The starting design is a 118-residue nanobody against a ribosomal protein eL8/eL30/eS12/Gadd45 domain-containing protein from a Latescibacteria bacterium.

Target: MGKVEEYLGLAAKAGKVAAGRTAVEKALWRGRGYLVLLTRECGRDVQRRFRGLAERFGVPVAPVDGDLGRAIGMPGKVVAVLTDPNLARQVLLNIDKDRLERAIPLATPD

Starting design: QVQLVESGGGLVQAGGSLRLSCAASGSVFSLRTMGWYRQAPGKQRDFLAVIYDFGGSSYADSVKGRFTISRDNAKNTAYLQMNSLKVEDTAVYYCAAIPGRYSPRVYWGQGTQVTVSS

This is the structural model for those sequences.
């Protein structure tokens, strides 16, 4: 996660992260969300709710591998939203790049 | 489901050019991020280039200056223009995509062969 964790830490230090279910919902309803992040550890109901809410507001959603809460200095959080558009763009670009670099193609080498 | 089909591969002499296409079809109307990769026999898959829906792109150092990624969002198609081809560029080239809606899965094409002869 290297670059993603680095940008998340910067966003948290700049006060540009809302984390936890209630805070993320408030940010989205107030029009302040630019990227919703979900961990693999969050339950299906949390995933479905925040994917639906983000879609309603036209906000992208991306998975985070690893410990989101630790990266933002808020242990135990499994959902967050970035509230700065430039930091959100940088995080999303690196998540997508990491996903593409780590994906296993259907045709395995050898 | 999203289906990706690469085309434009073939045999080309060293120093030549090829343009690869990757067309998306199926129920996805918007792709957020698309990329090109290659795999030579006996080697690991190499990342080549990525392009985002807003047009920004990034390249691996090995192809910077020789390869150009582009996309046509209306056609859900990405392109890889390959110039100054070398024998070392011989590989199967793969397209990959991440849809605009949340998906835990990256979609891959089946690949197109590029063979560069000296």
């Amino acid at each position: 996660m290297g670059k993603v964790e680095e940008y998340l830490g910067l966003a948290a230090k700049a006060g540009k992260v809302a984390a936890g279910r209630t805070a993320v919902e408030k940010a989205l309803w107030r029009g302040r969300g630019y990227l919703v992040l979900l961990t693999r550890e969050c339950g299906r109901d949390v995933q479905r709710r925040f994917r639906g809410l983000a879609e309603r507001f036209g906000v992208p959603v991306a998975p985070v591998d690893g410990d989101l809460g630790r990266a933002i200095g808020m242990p135990g959080k499994v959902v967050a939203v970035l509230t700065d558009p430039n930091l959100a763009r940088q995080v999303l670009l690196n998540i997508d790049k990491d996903r593409l670099e780590r994906a296993i193609p259907l045709a395995t080498p050898d | 489901q999203v289906q990706l089909v690469e085309s434009g591969g073939g045999l080309v002499q060293a120093g030549g050019s090829l343009r690869l296409s990757c067309a998306a079809s199926g129920s996805v109307f918007s792709l957020r991020t698309m990329g090109w990769y290659r795999q030579a026999p006996g080697k690991q898959r190499d990342f080549l280039a990525v392009i985002y829906d807003f047009g920004g792109s990034s390249y691996a150092d090995s192809v910077k200056g020789r390869f150009t990624i582009s996309r046509d969002n209306a056609k859900n198609t990405a392109y890889l223009q390959m110039n100054s081809l070398k024998v070392e560029d011989t590989a199967v080239y793969y397209c990959a995509a991440i849809p605009g809606r949340y998906s835990p899965r990256v979609y891959w094409g089946q690949g197109t062969q590029v063979t560069v002869s000296s």

Numbering is sequential along each chain, without an antibody scheme. All structures and effects on binding are computed predictions, and none has been measured.

The binder sits mainly on the target's C-terminal helical region. Its CDR1 residues Arg32 and Thr33 engage target Asp96, while CDR2 covers target Leu93 and Leu100. CDR3 reaches from target Arg99 to the Val61–Pro63 strand, and framework side chains meet the target between Leu100 and Pro105. Each variant is built on the best design so far, called the template.

Y52N replaces a CDR2 tyrosine that lies against target Leu93 and hydrogen-bonds to its backbone. Predicted binding improves, and the variant becomes the template. Asn52 keeps the Leu93 contact without the hydrogen bond, and the pose shifts. Removing the bulky ring may let the binder settle more comfortably against the helix.

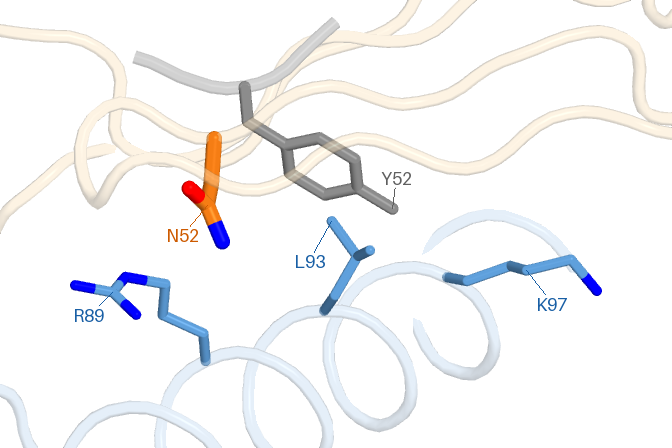
Y52N is shown with the old side chain in gray, the new one in orange and target Arg89, Leu93 and Lys97 in blue. These views use one predicted model apiece and draw its polar contacts as dashes; only those that persist from model to model count as bonds in the text.

F54K, A96L and P104D alter residues that touch, respectively, target Ala88 and Arg89, Leu100, and, faintly, Arg99. The expected effect on affinity is strongly detrimental, so the template stands. Lys54 retains only Arg89 packing, Leu96 adds target Ile104, and the Asp104 backbone bonds to Arg99. The pose shifts and binder Tyr102 leaves target Arg51, Val61 and Ala62, which may outweigh those gains.

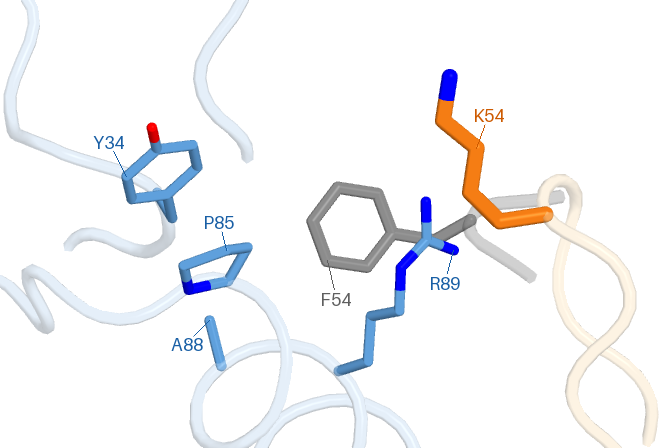
F54K is shown with target Tyr34, Pro85, Ala88 and Arg89.

N52M and R105N replace the asparagine on target Leu93 and a CDR3 arginine that grazes target Arg99. Against the template, this variant is predicted to bind tighter, and both substitutions carry forward. In a shifted pose, Met52 spans target Leu92, Leu93 and Asp96. Its flexible, nonpolar chain plausibly suits the leucine pair, although removing a positive charge near Arg99 could also contribute.

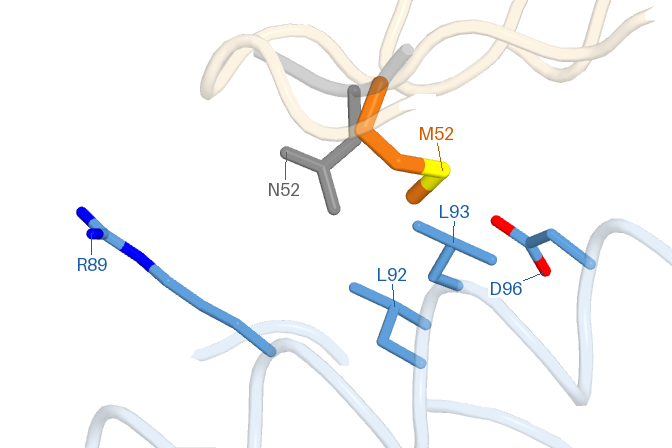
N52M is shown with target Arg89, Leu92, Leu93 and Asp96.

S58D changes a CDR2 serine in marginal contact with target Leu93 and Lys97. Modelled binding holds about level, and the template is kept. Asp58 forms a salt bridge with Lys97, but binder Arg45 loses its hydrogen bonds to the target backbone, perhaps cancelling the benefit.

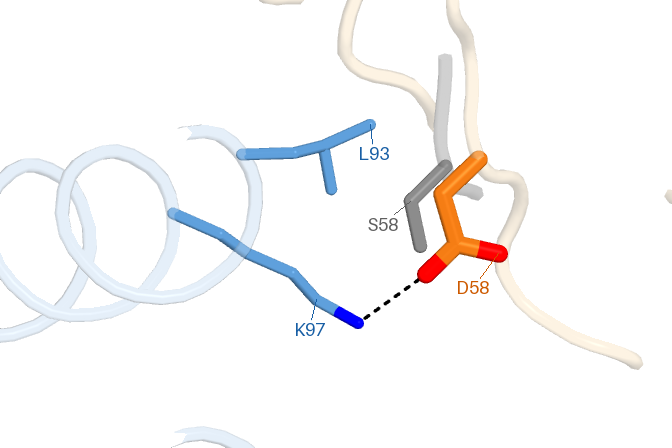
S58D is shown with target Leu93 and Lys97.

R32N, M52Y and Y102R come together. Binder Arg32 pairs with target Asp96 and bonds to the Val61 backbone, Met52 covers the leucine pair, and Tyr102 rests on target Arg51 and Val61. The predicted effect is severely detrimental. No reliable pose emerges, possibly because three anchoring points change at once.

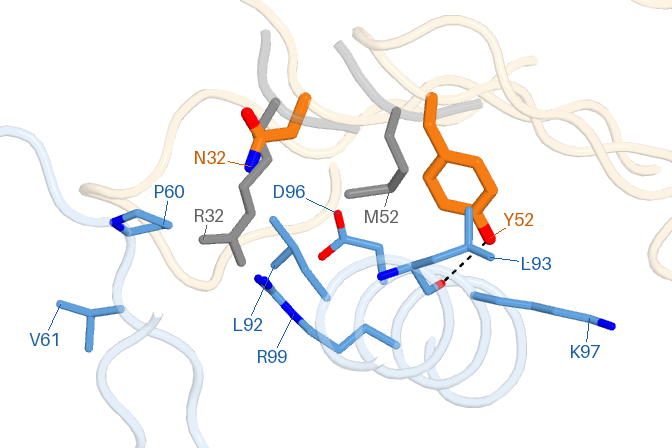
M52Y and R32N are shown with target Pro60, Val61, Leu92, Leu93, Asp96, Lys97 and Arg99.

S58D returns alongside S103R and the reversion N105R. The binder's Ser103 backbone bonds to target Arg99, while Ser58 and Asn105 only brush the target. The variant is computed to bind tighter than the template and replaces it. Asp58 pairs with target Lys97, Arg103 lies against target Pro63, and Arg105 has no lasting contact. Since S58D alone is about neutral, the gain probably involves the CDR3 substitutions, perhaps together with the salt bridge.

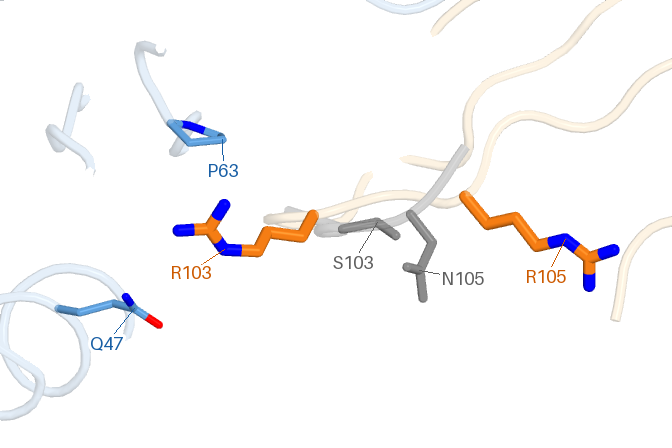
S103R and N105R are shown with target Gln47 and Pro63.

F29S, P99A and V106T change two residues without stable target contacts and a valine that sits on target Arg99, Leu100 and Ala103. Predicted binding improves, and all three enter the template. Ser29 and Ala99 remain off the interface, and Thr106 only skims it. The pose shifts, restoring the bond from binder Arg32 to target Val61. The substituted residues' contacts do not explain the gain, though altered loop shape might.

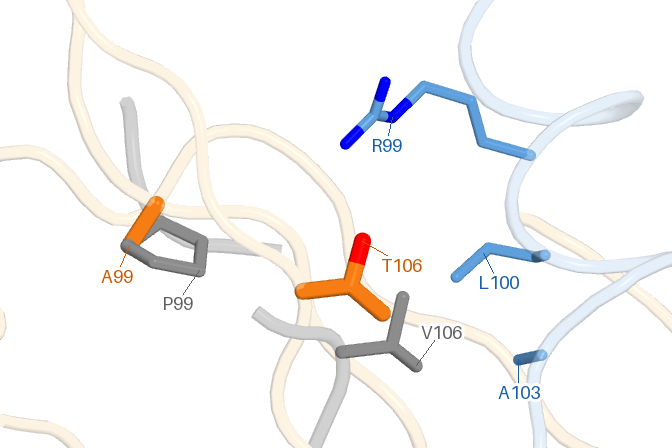
V106T and P99A are shown with target Arg99, Leu100 and Ala103.

V50N, I98L and R103H replace two nonpolar residues on target Leu100 and an arginine now beside target Arg51. The expected effect on affinity is highly unfavorable. Asn50 moves to target Leu93, Leu98 touches target Asp96 and Arg99, and His103 stays on Arg51. Losing two hydrophobic contacts with Leu100 may cost more than easing charge repulsion returns.

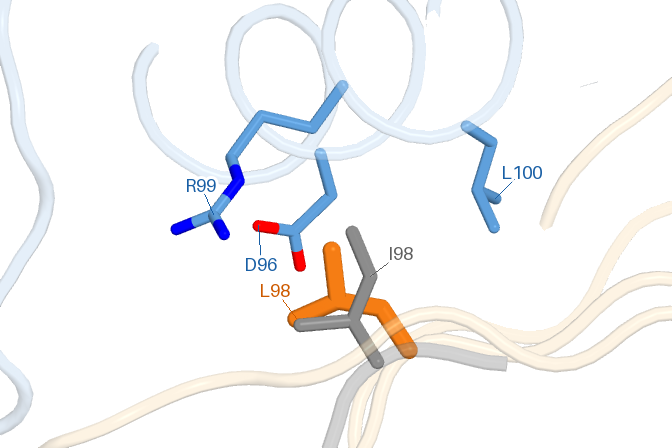
I98L is shown with target Asp96, Arg99 and Leu100.

R32F, M52L and P104W alter the salt-bridge partner of target Asp96, the methionine on the leucine pair, and a proline lightly touching target Arg51, Val61, Pro63 and Arg99. This variant is predicted to bind far more weakly than the template. The pose shifts, Phe32 disengages, Leu52 loses Asp96, and Trp104 reaches target Arg40 and Pro63. Both the missing salt bridge and the added bulk are plausible causes.

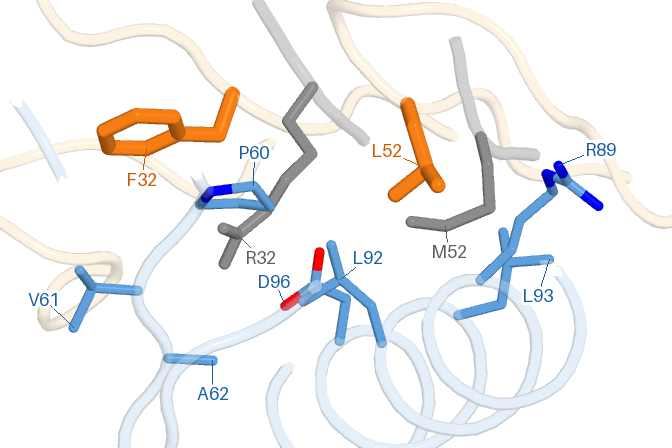
M52L and R32F are shown with target Pro60, Val61, Ala62, Arg89, Leu92, Leu93 and Asp96.

P104W alone replaces that same lightly engaged proline. Modelled binding worsens sharply. Trp104 contacts target Ala62, Pro63 and Arg99 and bonds to the Val61 backbone, while binder Arg32 loses its own bond there. The indole may displace a better interaction, or the loop may need proline's rigidity.

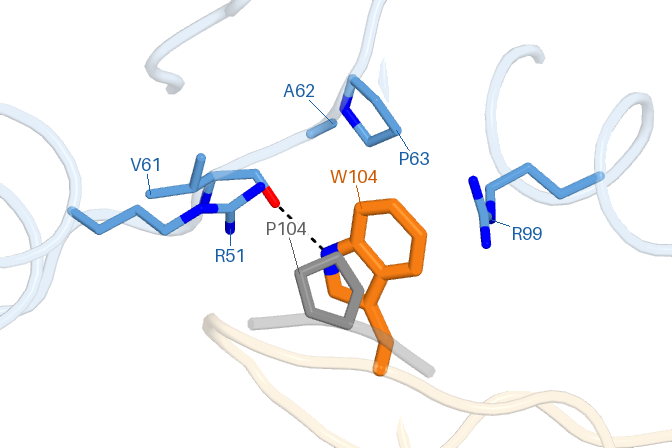
P104W is shown with target Arg51, Val61, Ala62, Pro63 and Arg99.

T33S, M52W and R101G change the threonine bonded to target Asp96, the methionine beside it, and an arginine that follows target Gly58, Pro60 and Val61. The computed effect is strongly detrimental, and the binder cannot be placed with confidence. Tryptophan may crowd the helix, and glycine may loosen CDR3.

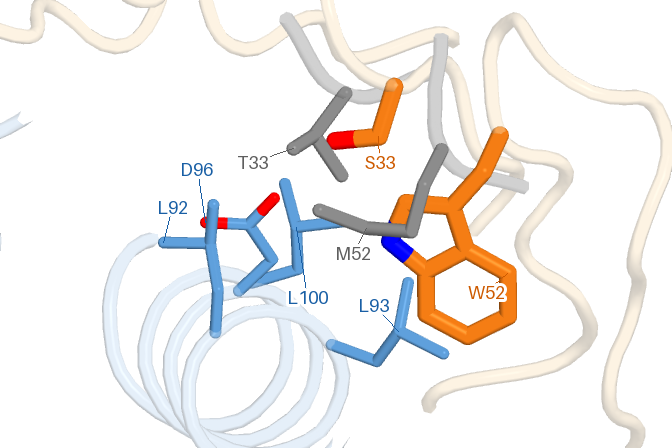
M52W and T33S are shown with target Leu92, Leu93, Asp96 and Leu100.

G35S adds a side chain where the binder's glycine just reaches target Leu100. Relative to the template, predicted binding is far weaker, with no dependable pose. There may be no room for even a small polar group beneath this leucine.

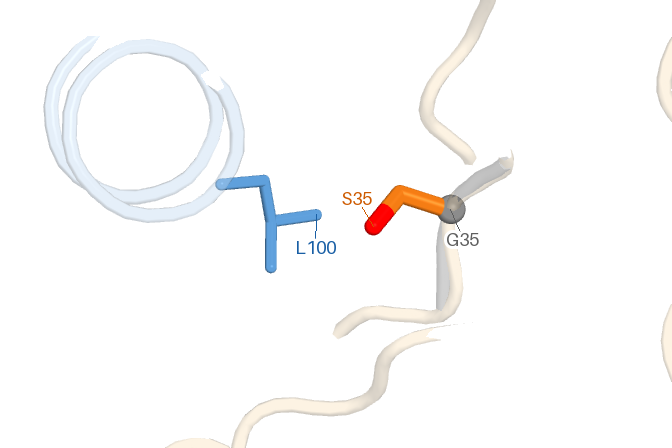
G35S is shown near target Leu100, with the variant laid onto the template's pose.

D58E, Y59N and P104V replace the aspartate paired with target Lys97, a tyrosine grazing that lysine, and the CDR3 proline. Predicted binding worsens. Glu58 still touches Lys97 but forms its salt bridge with target Lys3, Asn59 makes no stable contact, and Val104 remains peripheral. The longer acid may fit Lys97 less well, although losing the proline could also matter.

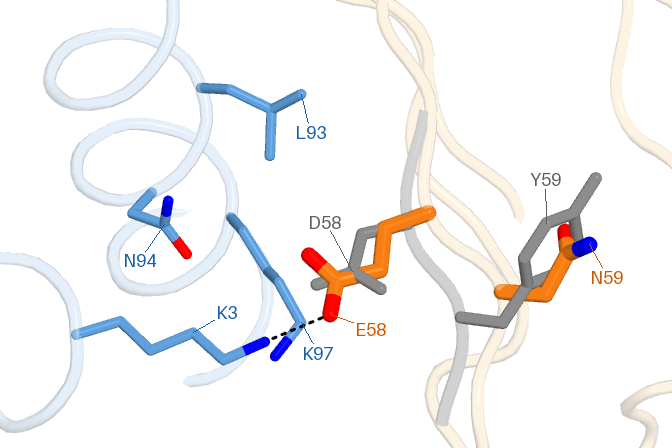
D58E and Y59N are shown with target Lys3, Leu93, Asn94 and Lys97.

M52Y, D58N and Y102R alter the contacts with the leucine pair, target Lys97, and a target patch comprising Arg51, Ala54, Glu55, Gly58, Val59 and Val61. The expected effect on affinity is a large loss. The binder adopts a different pose, with Tyr52 on target Gly58–Pro60, Asn58 on target Leu100 and Arg102 on target Arg30. The replaced residues probably help set its orientation together.

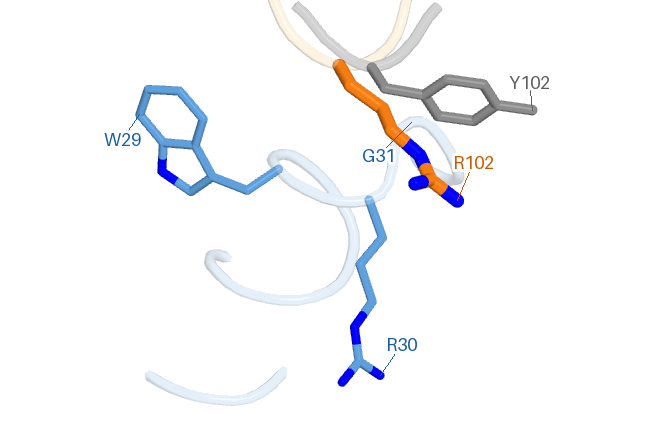
Y102R is shown with target Trp29, Arg30 and Gly31, with the old binder laid onto the new pose.

T33S, M52Y and R101L revisit the residues facing target Asp96, the leucine pair and the Gly58–Val61 stretch. The variant is modelled to bind much more weakly than the template. Ser33 preserves its hydrogen bond, and Tyr52 adds one to the target Leu93 backbone. Leu101 keeps its backbone pairing with Val61 but loses Gly58 and Pro60. That loss or the ring's bulk may be responsible.

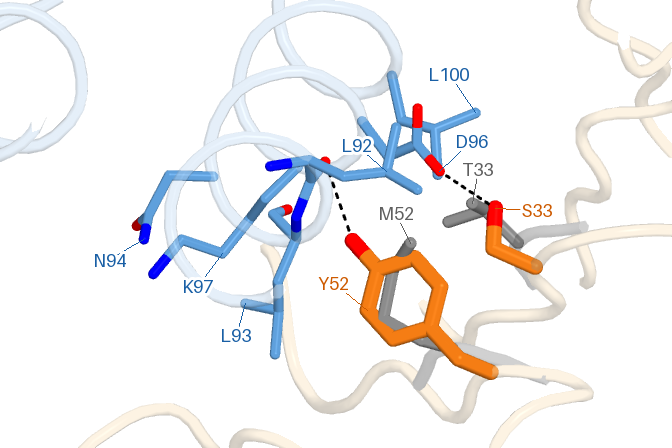
M52Y and T33S are shown with target Leu92, Leu93, Asn94, Asp96, Lys97 and Leu100.

R32K, D58W and P104W replace the salt-bridge partners of target Asp96 and Lys97, plus the proline near the strand. Predicted binding deteriorates greatly, and no trustworthy pose results. P104W alone may suffice to explain this, so the other substitutions cannot be judged separately.

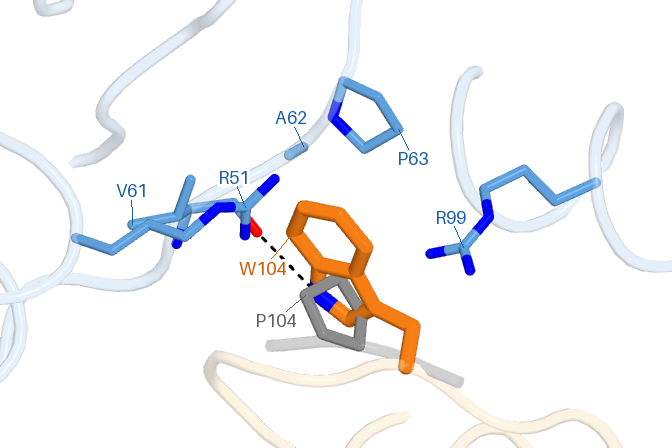
P104W is shown among target Arg51, Val61, Ala62, Pro63 and Arg99.

The best design carries F29S, Y52M, S58D, P99A, S103R and V106T. It is predicted to bind far better than the starting design, with a confidently modelled interface.

Final design: QVQLVESGGGLVQAGGSLRLSCAASGSVSSLRTMGWYRQAPGKQRDFLAVIMDFGGSDYADSVKGRFTISRDNAKNTAYLQMNSLKVEDTAVYYCAAIAGRYRPRTYWGQGTQVTVSS

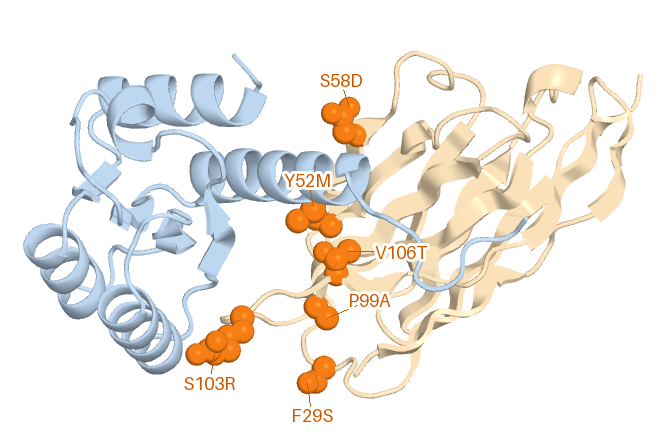
The final complex shows the target in pale blue and the binder in pale orange, with side chains that differ from the start as orange spheres.

The predictions favor a binder that holds both the target's helical region and its neighboring strand. On the helical side, binder Arg32 and Thr33 supply polar partners for target Asp96, flexible Met52 covers target Leu92 and Leu93, and Asp58 pairs with target Lys97, though without a clear gain alone. Nonpolar binder Phe47, Val50 and Ile98 surround target Leu100, while framework Arg45 and Trp108 hold target Ala103–Pro105. Near the strand, the favored arrangement has binder Arg101 bonding to the target backbone and aromatic Tyr102 covering the patch around target Ala54 and Val59.

The clearest substitutions to avoid are G35S and P104W, each strongly unfavorable alone in the predictions. Aromatic residues at binder position 52 also appear disfavored, as do replacements of Arg32, Arg101 or Tyr102, although most of that evidence comes from combined substitutions.